Designing a minibinder for chemosensory protein 7

The target is chemosensory protein 7 from Scleroderminae.

Target sequence: MKSIIVIFTVFAIVFAQESTPEYYTGKWNDLNTHDIVDNARLFKKYKQCIMAETNTGCPQEVIELKKVLPEALETVCAKCSPVQVEKIRDTLKYVCEKRKTDFDDILKHIDPEGTHRPKFEEKFGNLGC

Starting binder sequence: SLEDFFEEKFEEFIEKGDYKNYYDFYNYFDEFEEELDEDDEEEFEKLIDKYWEKFTEYAAENQ

This is the structural model for those sequences.
Amino acid sequence: MKSIIVIFTVFAIVFAQESTPEYYTGKWNDLNTHDIVDNARLFKKYKQCIMAETNTGCPQEVIELKKVLPEALETVCAKCSPVQVEKIRDTLKYVCEKRKTDFDDILKHIDPEGTHRPKFEEKFGNLGC
Amino acid sequence: SLEDFFEEKFEEFIEKGDYKNYYDFYNYFDEFEEELDEDDEEEFEKLIDKYWEKFTEYAAENQ
Repeated sequence: MKSIIVIFTVFAIVFAQESTPEYYTGKWNDLNTHDIVDNARLFKKYKQCIMAETNTGCPQEVIELKKVLPEALETVCAKCSPVQVEKIRDTLKYVCEKRKTDFDDILKHIDPEGTHRPKFEEKFGNLGC
Repeated sequence: SLEDFFEEKFEEFIEKGDYKNYYDFYNYFDEFEEELDEDDEEEFEKLIDKYWEKFTEYAAENQ
């Protein structure tokens, strides 16, 4: 089972913000994901960390993301707040627009059977790429 | 040496830098790349990767 879908849900949850007690919380809610994507070296490190088995050279927010990833994928973001969902969608759309090949690589790693993305899009709306 | 330069600048970054997020690291070091001779570019890439790892370890230990 490819339970490591970092597609939309988990990637933005870590960056989005504090939420109610029923939602995921993150300690790095200041980050601008567009700024990360716009910086090629920084984005490369984030991508490498997301796709790696280890946390060597990983930003702390990505380490926390990888911890919650299996649950978020299995539940189709059940514990994501509406604000977190919109941050996820915005971030993934931006990665797809700016770094399409990297977006495809990440999806193939995280959702190799292609089963999680359609469920997310059905529940929250099409990414358009 | 370029490595001595990186160590000095890394210490300055840690002591004085506002490192709330990881893109501050590359904003700080990328500006130095423009001042390099062609002979130093390969070494620069190796060193920036080395110091990135040091920074992620530092950040993990210091929140």

Every structure and every judgment about binding below comes from computation, not from experimental measurement.

Round 1 makes Glu45→Trp + Thr56→Gly in the binder's third helix, and the variant ranks lower than the starting design. Glu45 forms a salt bridge with the target's Arg41, whereas tryptophan can only lie against it. Thr56 rests on the target's Gly57 and Cys58, but glycine, with no side chain, holds no lasting contact. The binder also shifts on the target. Either loss could account for the result.

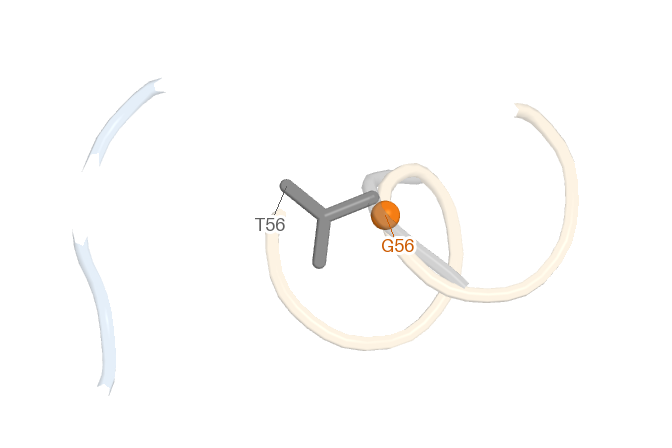
Thr56→Gly is shown with the old residue in gray and the new in orange; target residues, blue in the close-ups, are too distant to be drawn here. In every panel, a dashed line is a polar contact in that particular model; only those that persist from model to model count as bonds in the text.

Round 2 pairs Tyr23→Asn + Asp49→Ala, in the second and third helices, and predicted affinity falls sharply. The variant cannot be placed reliably on the target, so only the old contacts offer clues. Tyr23 lies against the target's Asp35 and Leu42, and Asp49 makes a salt bridge with its Lys45. Asparagine offers much less nonpolar surface and alanine has no charge, so both changes may contribute.

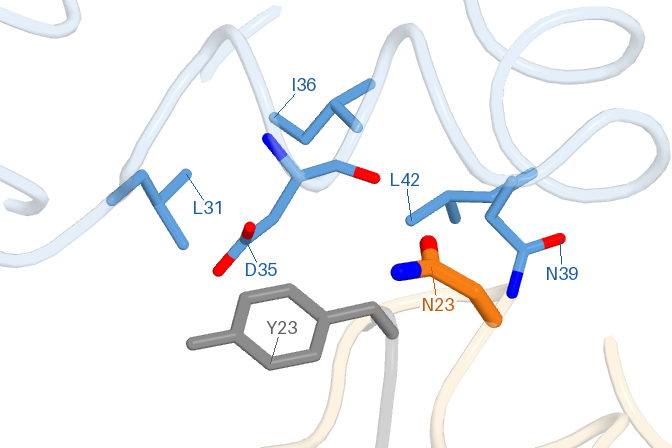
Tyr23→Asn is shown with target residues Leu31, Asp35, Ile36, Asn39 and Leu42.

In round 3, Glu33→Trp in the second helix comes out behind in the prediction. Another salt bridge to the target's Arg41 gives way to simple packing. The binder's Ile48 also loses contact with that arginine, and its Tyr22 gives up a hydrogen bond to the backbone of target Gln60 while finding other neighbors. Arg41 seems better served by an opposite charge than by a large ring.

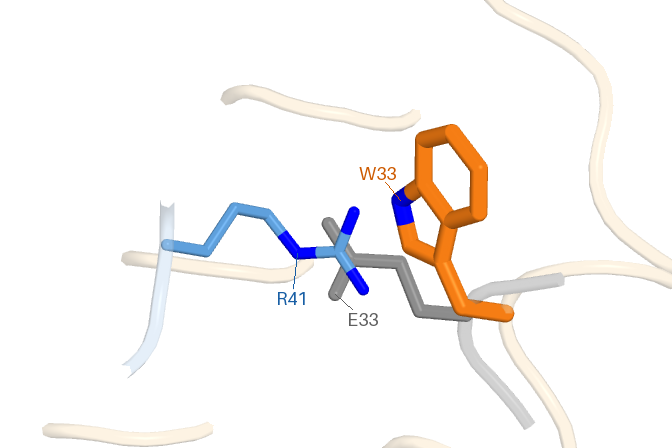
Glu33→Trp appears beside the target's Arg41.

Round 4 tries Glu45→His, which is predicted to diminish binding. No dependable bound arrangement emerges. Histidine is mostly uncharged at neutral pH, so the likely cost, as with tryptophan at this position, is the salt bridge to the target's Arg41.

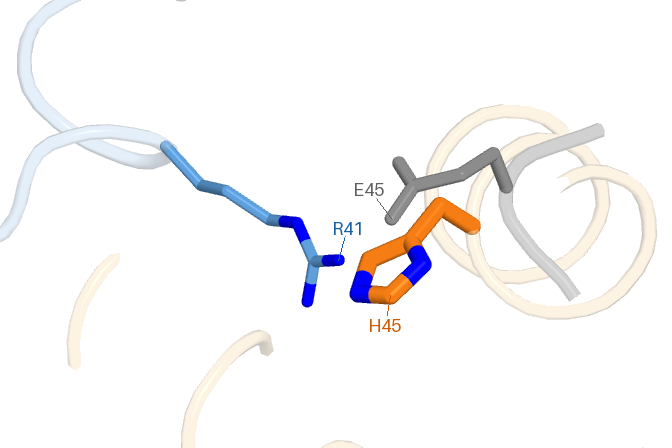
Glu45→His is drawn with the target's Arg41.

Round 5 makes Phe44→Tyr + Glu53→Asp in the third helix, and the ranking is essentially unchanged. Before and after, position 44 only grazes the target's Arg41, and position 53 its Thr56 and Gly57. Conservative changes at the rim appear to be tolerated, even though the binder's Ile48 loses its contact with Arg41. The starting design remains the best design so far.

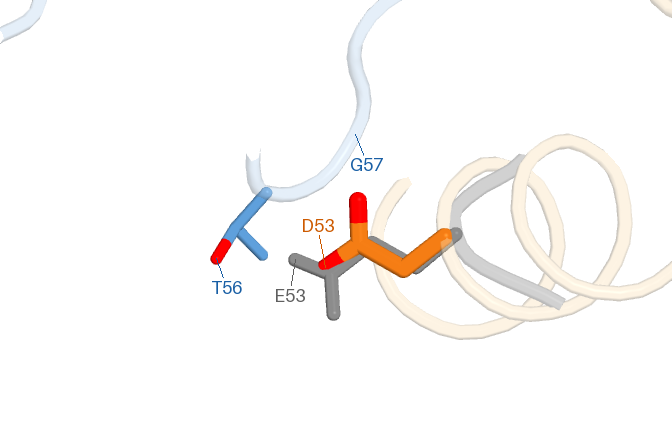
Glu53→Asp is shown near the target's Thr56 and Gly57.

Round 6 combines Tyr19→Asp + Glu53→Leu, and the variant comes out ahead in the prediction. Position 19 sits in a binder loop with no stable target contact in either form, and Leu53 only brushes the target's Thr56 and Gly57, as glutamate does. The contacts do not explain the gain, and neither change can take the credit alone. Both are carried forward in the new best design so far.

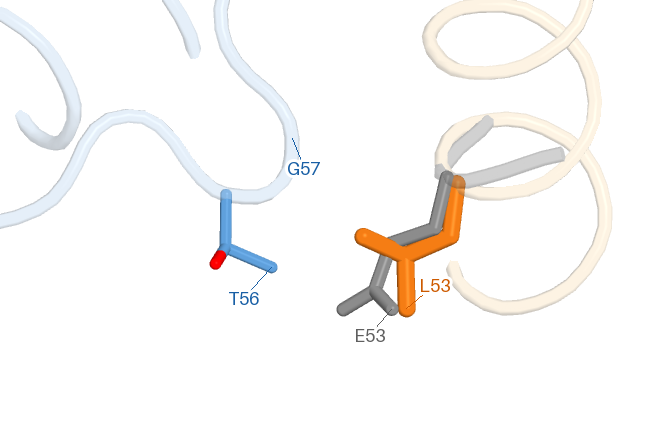
Glu53→Leu is shown near the target's Thr56 and Gly57.

Round 7 adds Phe44→Trp + Ala60→Thr in the third helix, and the result ranks lower than the best design so far. Threonine turns a glancing contact with the target's Gln60 into a hydrogen bond, while tryptophan loses the faint contact with its Arg41. An added hydrogen bond does not guarantee a better design, perhaps because exposed polar groups already bond well with water. The larger ring may also fit poorly.

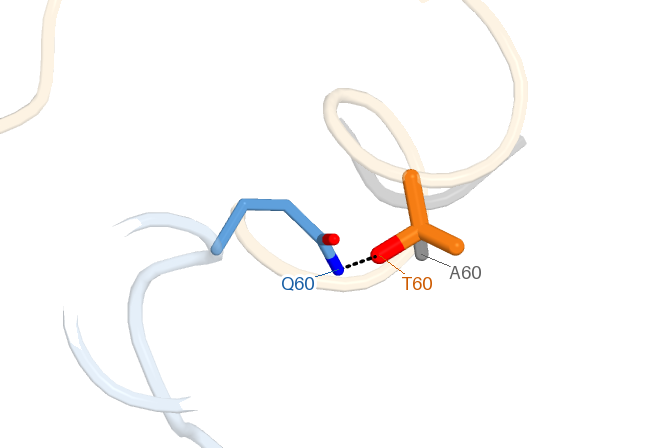
Ala60→Thr appears with the target's Gln60.

With Asp49→Arg + Leu53→Lys in round 8, predicted affinity falls steeply. The modelled complex is too uncertain to read. Asp49 normally pairs with the target's Lys45, so arginine would replace attraction with repulsion. That is a plausible cause, although the effect of lysine at the rim cannot be separated from it.

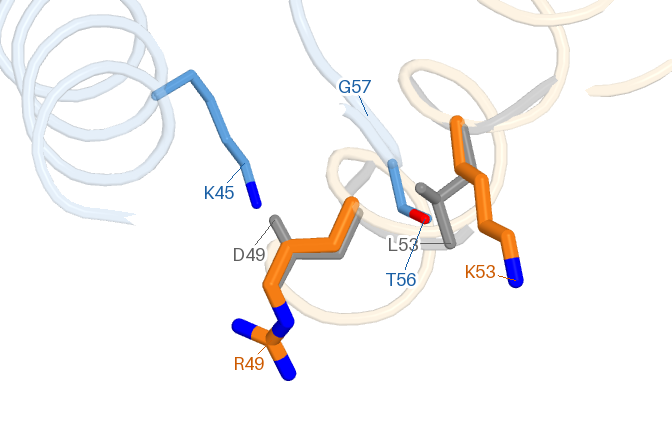
Asp49→Arg + Leu53→Lys are drawn with the target's Lys45, Thr56 and Gly57.

Round 9 tests Thr56→Leu alone, and it ranks far lower. Threonine fits against Gly57 and Cys58 in a target loop, whereas leucine only skims Gly57. The effects spread: the binder's Tyr22 trades its contacts with target Gln60 and Glu61 for Leu42, Lys45 and Tyr46, and the binder's Tyr26 loses touch with Lys45. The longer side chain probably keeps the helix from seating properly on this loop.

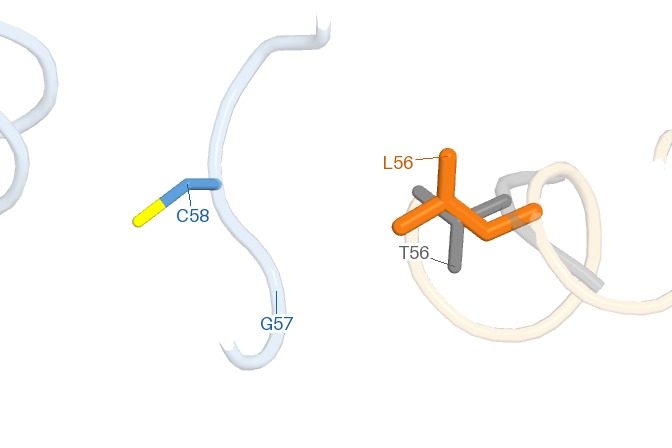
Thr56→Leu is shown with the target's Gly57 and Cys58.

Round 10 makes Tyr22→Glu + Leu53→Asp, a pair predicted to diminish binding. Tyr22, in the second helix, lies against the target's Pro59 and Glu61 and hydrogen bonds to the backbone of its Gln60. Glutamate keeps only the packing with Pro59 and brings a negative charge near Glu61, which probably repels it. Asp53 stays peripheral, just reaching the target's Gly57, but may share in the loss.

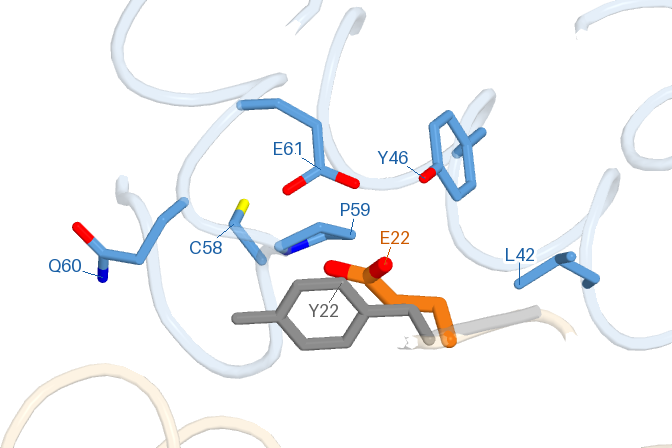
Tyr22→Glu is drawn among target residues including Pro59, Gln60 and Glu61.

In round 11, Tyr26→Gln + Asp30→Glu in the second helix comes out far behind in the prediction. No trustworthy placement is found. In the best design so far, Tyr26 spans the target's Arg41, Leu42 and Lys45, and Asp30 forms a salt bridge with Arg41. Glutamate keeps the charge but alters its reach, while glutamine gives up the broad aromatic face. The ring is the likelier loss, though this pair cannot establish that.

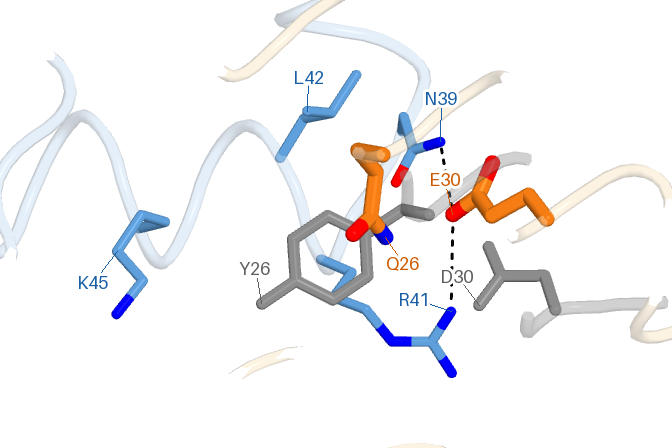
Tyr26→Gln + Asp30→Glu appear with the target's Asn39, Arg41, Leu42 and Lys45.

Round 12 makes Lys20→Leu in a binder loop, and predicted affinity drops a long way. Lys20 has no persistent contact with the target, and the variant's position on the target is uncertain, so contacts do not explain this result. One possibility is that the loop helps position the second helix.

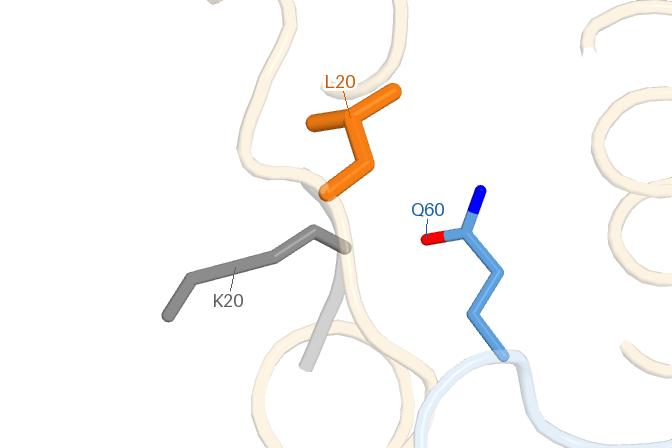
Lys20→Leu is shown with the target's Gln60.

Phe44→Asp, in round 13, ranks lower. Phenylalanine only just reaches the target's Arg41, and aspartate makes no lasting target contact, so the added acid gains no salt bridge. Since tyrosine is tolerated here in round 5, a ring of about this size may support the binder's own helix packing.

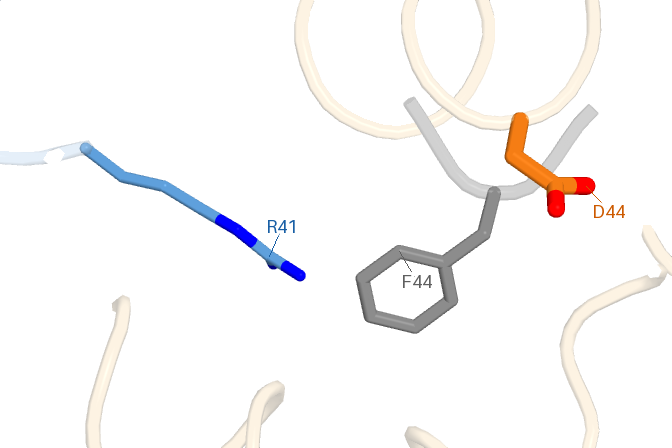
Phe44→Asp is drawn with the target's Arg41.

Round 14 tries Tyr22→Leu, and predicted affinity falls. Leucine keeps contact with the target's Pro59 and settles against its Leu42 and Tyr46, but loses Glu61 and cannot make the side-chain hydrogen bond to the Gln60 backbone. The binder's Gln63 also stops packing against Gln60. Together with round 10, this suggests that tyrosine's reach and hydroxyl group both suit this target loop.

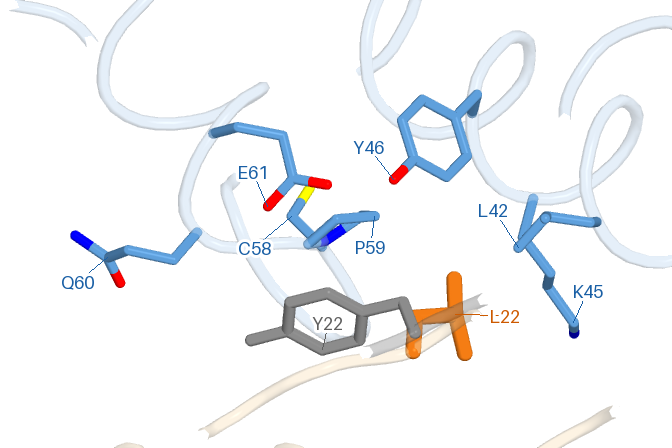
Tyr22→Leu appears among target residues including Leu42, Tyr46, Pro59, Gln60 and Glu61.

In round 15, Asp49→Gln is predicted to diminish binding greatly. The variant has no well-defined place on the target. Glutamine is polar but neutral, so it cannot replace the salt bridge to the target's Lys45. This single change agrees with the paired alanine and arginine changes in pointing to a need for negative charge at position 49.

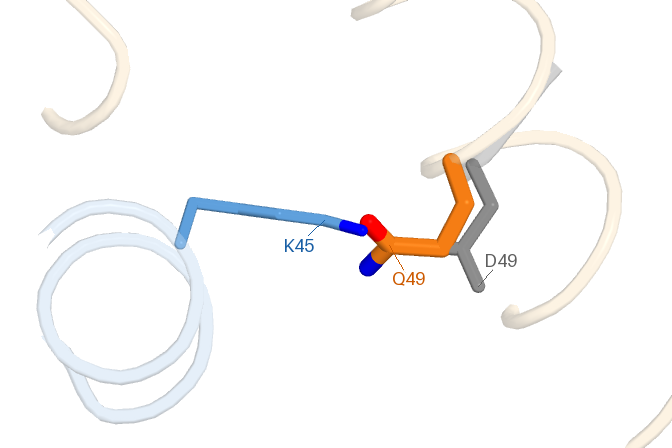
Asp49→Gln is shown beside the target's Lys45.

Round 16 combines Tyr23→Asp + Tyr26→Asn and comes out behind in the prediction. Asp23 still touches the target's Leu42 but sits near the like charge of its Asp35. Asn26 keeps contact with target Arg41 and Leu42 and adds a hydrogen bond to Asn39, yet no longer reaches Lys45. The binder's Gln63 also loses a hydrogen bond to target Gln60. Repulsion and reduced packing probably outweigh what is gained.

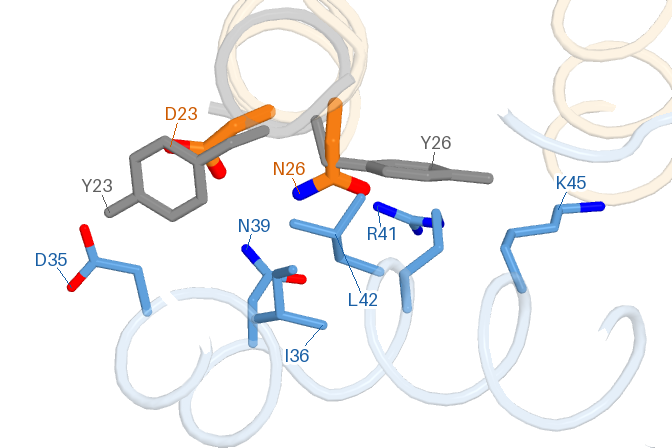
Tyr23→Asp + Tyr26→Asn are drawn with target residues including Asp35, Asn39, Arg41, Leu42 and Lys45.

Round 17 makes Tyr26→Arg + Phe44→His, and the variant ranks far lower. Its contacts cannot be assigned with confidence. Arginine would put a positive charge where tyrosine lies against the target's Arg41 and Lys45, which is likely to be unfavorable. Histidine may also weaken whatever structural support Phe44 provides.

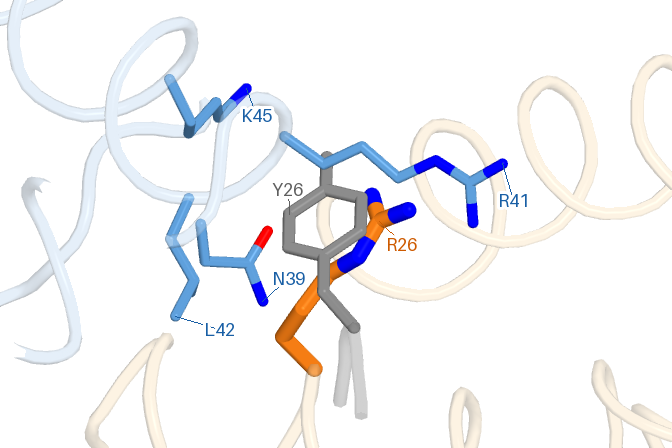
Tyr26→Arg appears with the target's Asn39, Arg41, Leu42 and Lys45.

Round 18 tries Tyr23→Leu, and predicted affinity rises sharply. In the best design so far, Tyr23 packs only against the target's Leu42, whereas leucine nestles against its Asp35, Asn39 and Leu42. The binder's Gln63 loses its packing with target Gln60, apparently an affordable cost. A compact, branched, nonpolar side chain seems to fit this patch better than a long aromatic one, without the polarity of the asparagine and aspartate tried earlier in pairs. Leu23 is carried forward.

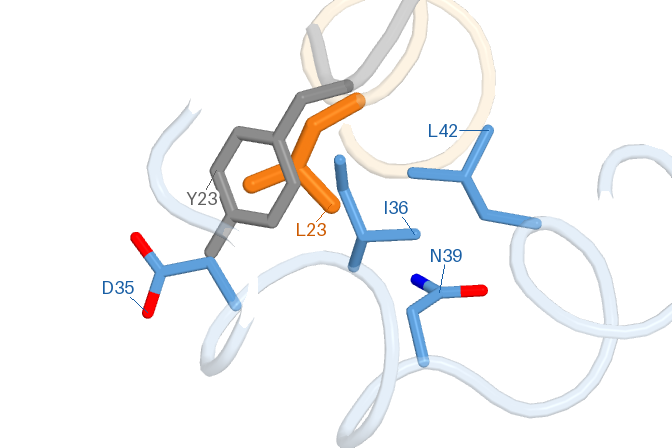
Tyr23→Leu is shown with the target's Asp35, Ile36, Asn39 and Leu42.

Round 19 adds Thr56→Leu + Glu61→Ala in the binder's third helix, and the variant comes out far behind in the prediction. Leu56 rests on the target's Gly57 but loses Cys58, and binder position 61 has no stable target contact in either form. New contacts elsewhere, including a hydrogen bond from binder Asn27 to target Asn39, do not compensate. Given round 9, Leu56 is the probable cause.

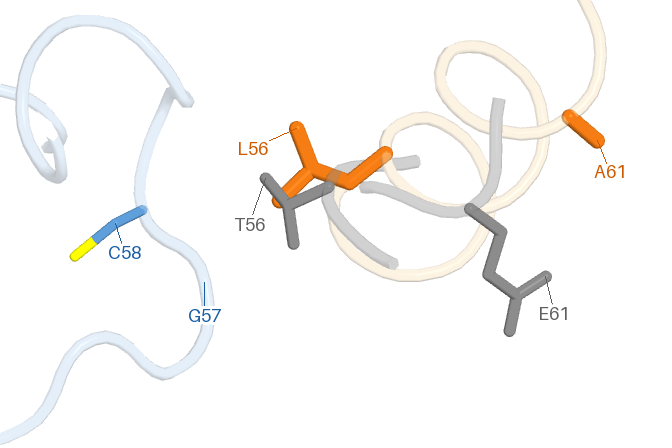
Thr56→Leu + Glu61→Ala are drawn with the target's Gly57 and Cys58.

The best design overall comes from round 18. It carries Tyr19→Asp + Tyr23→Leu + Glu53→Leu, ranks far higher than the starting design, and has a confidently predicted interface.

Final binder sequence: SLEDFFEEKFEEFIEKGDDKNYLDFYNYFDEFEEELDEDDEEEFEKLIDKYWLKFTEYAAENQ

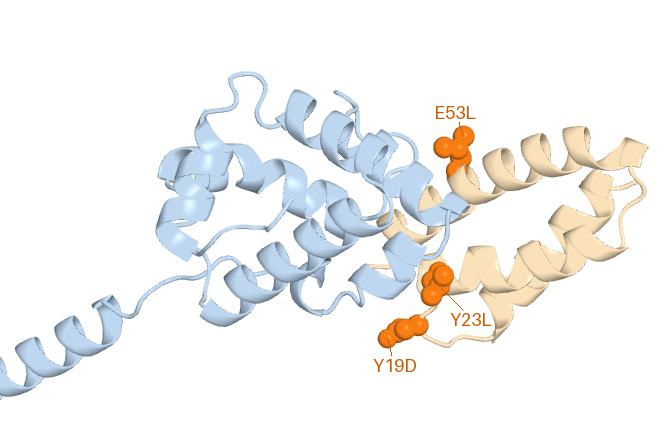
The whole final complex is shown with the target in pale blue, the binder in pale orange and the side chains that differ from the start as orange spheres.

For this target, the predictions favor a binder that meets its Arg41 and Lys45 with acidic side chains. The binder's Asp30, Glu33 and Glu45 pair with Arg41, and its Asp49, which appears especially sensitive, pairs with Lys45. Packing accompanies these charges: binder Tyr26 covers target Arg41, Leu42 and Lys45, and binder Ile48 lies along Arg41. The binder's Trp52 spans target Leu42, Lys45 and Pro59 and hydrogen bonds to the Gly57 backbone. Ile48 and Trp52 are never varied, so their roles rest on modelled contacts alone.

Around this center, the predictions favor a close match of shape: leucine at binder position 23 against target Asp35, Asn39 and Leu42, tyrosine at 22 against target Pro59 to Glu61, and threonine at 56 against target Gly57 and Cys58. They disfavor replacing the salt-bridging acids with neutral or positive residues, placing like charges together, putting polar or charged residues in place of Tyr26, and enlarging Thr56 to leucine. They also favor keeping the binder's Lys20, a phenylalanine-sized ring at 44, and Asp19 together with Leu53, although direct contacts with the target do not explain these preferences.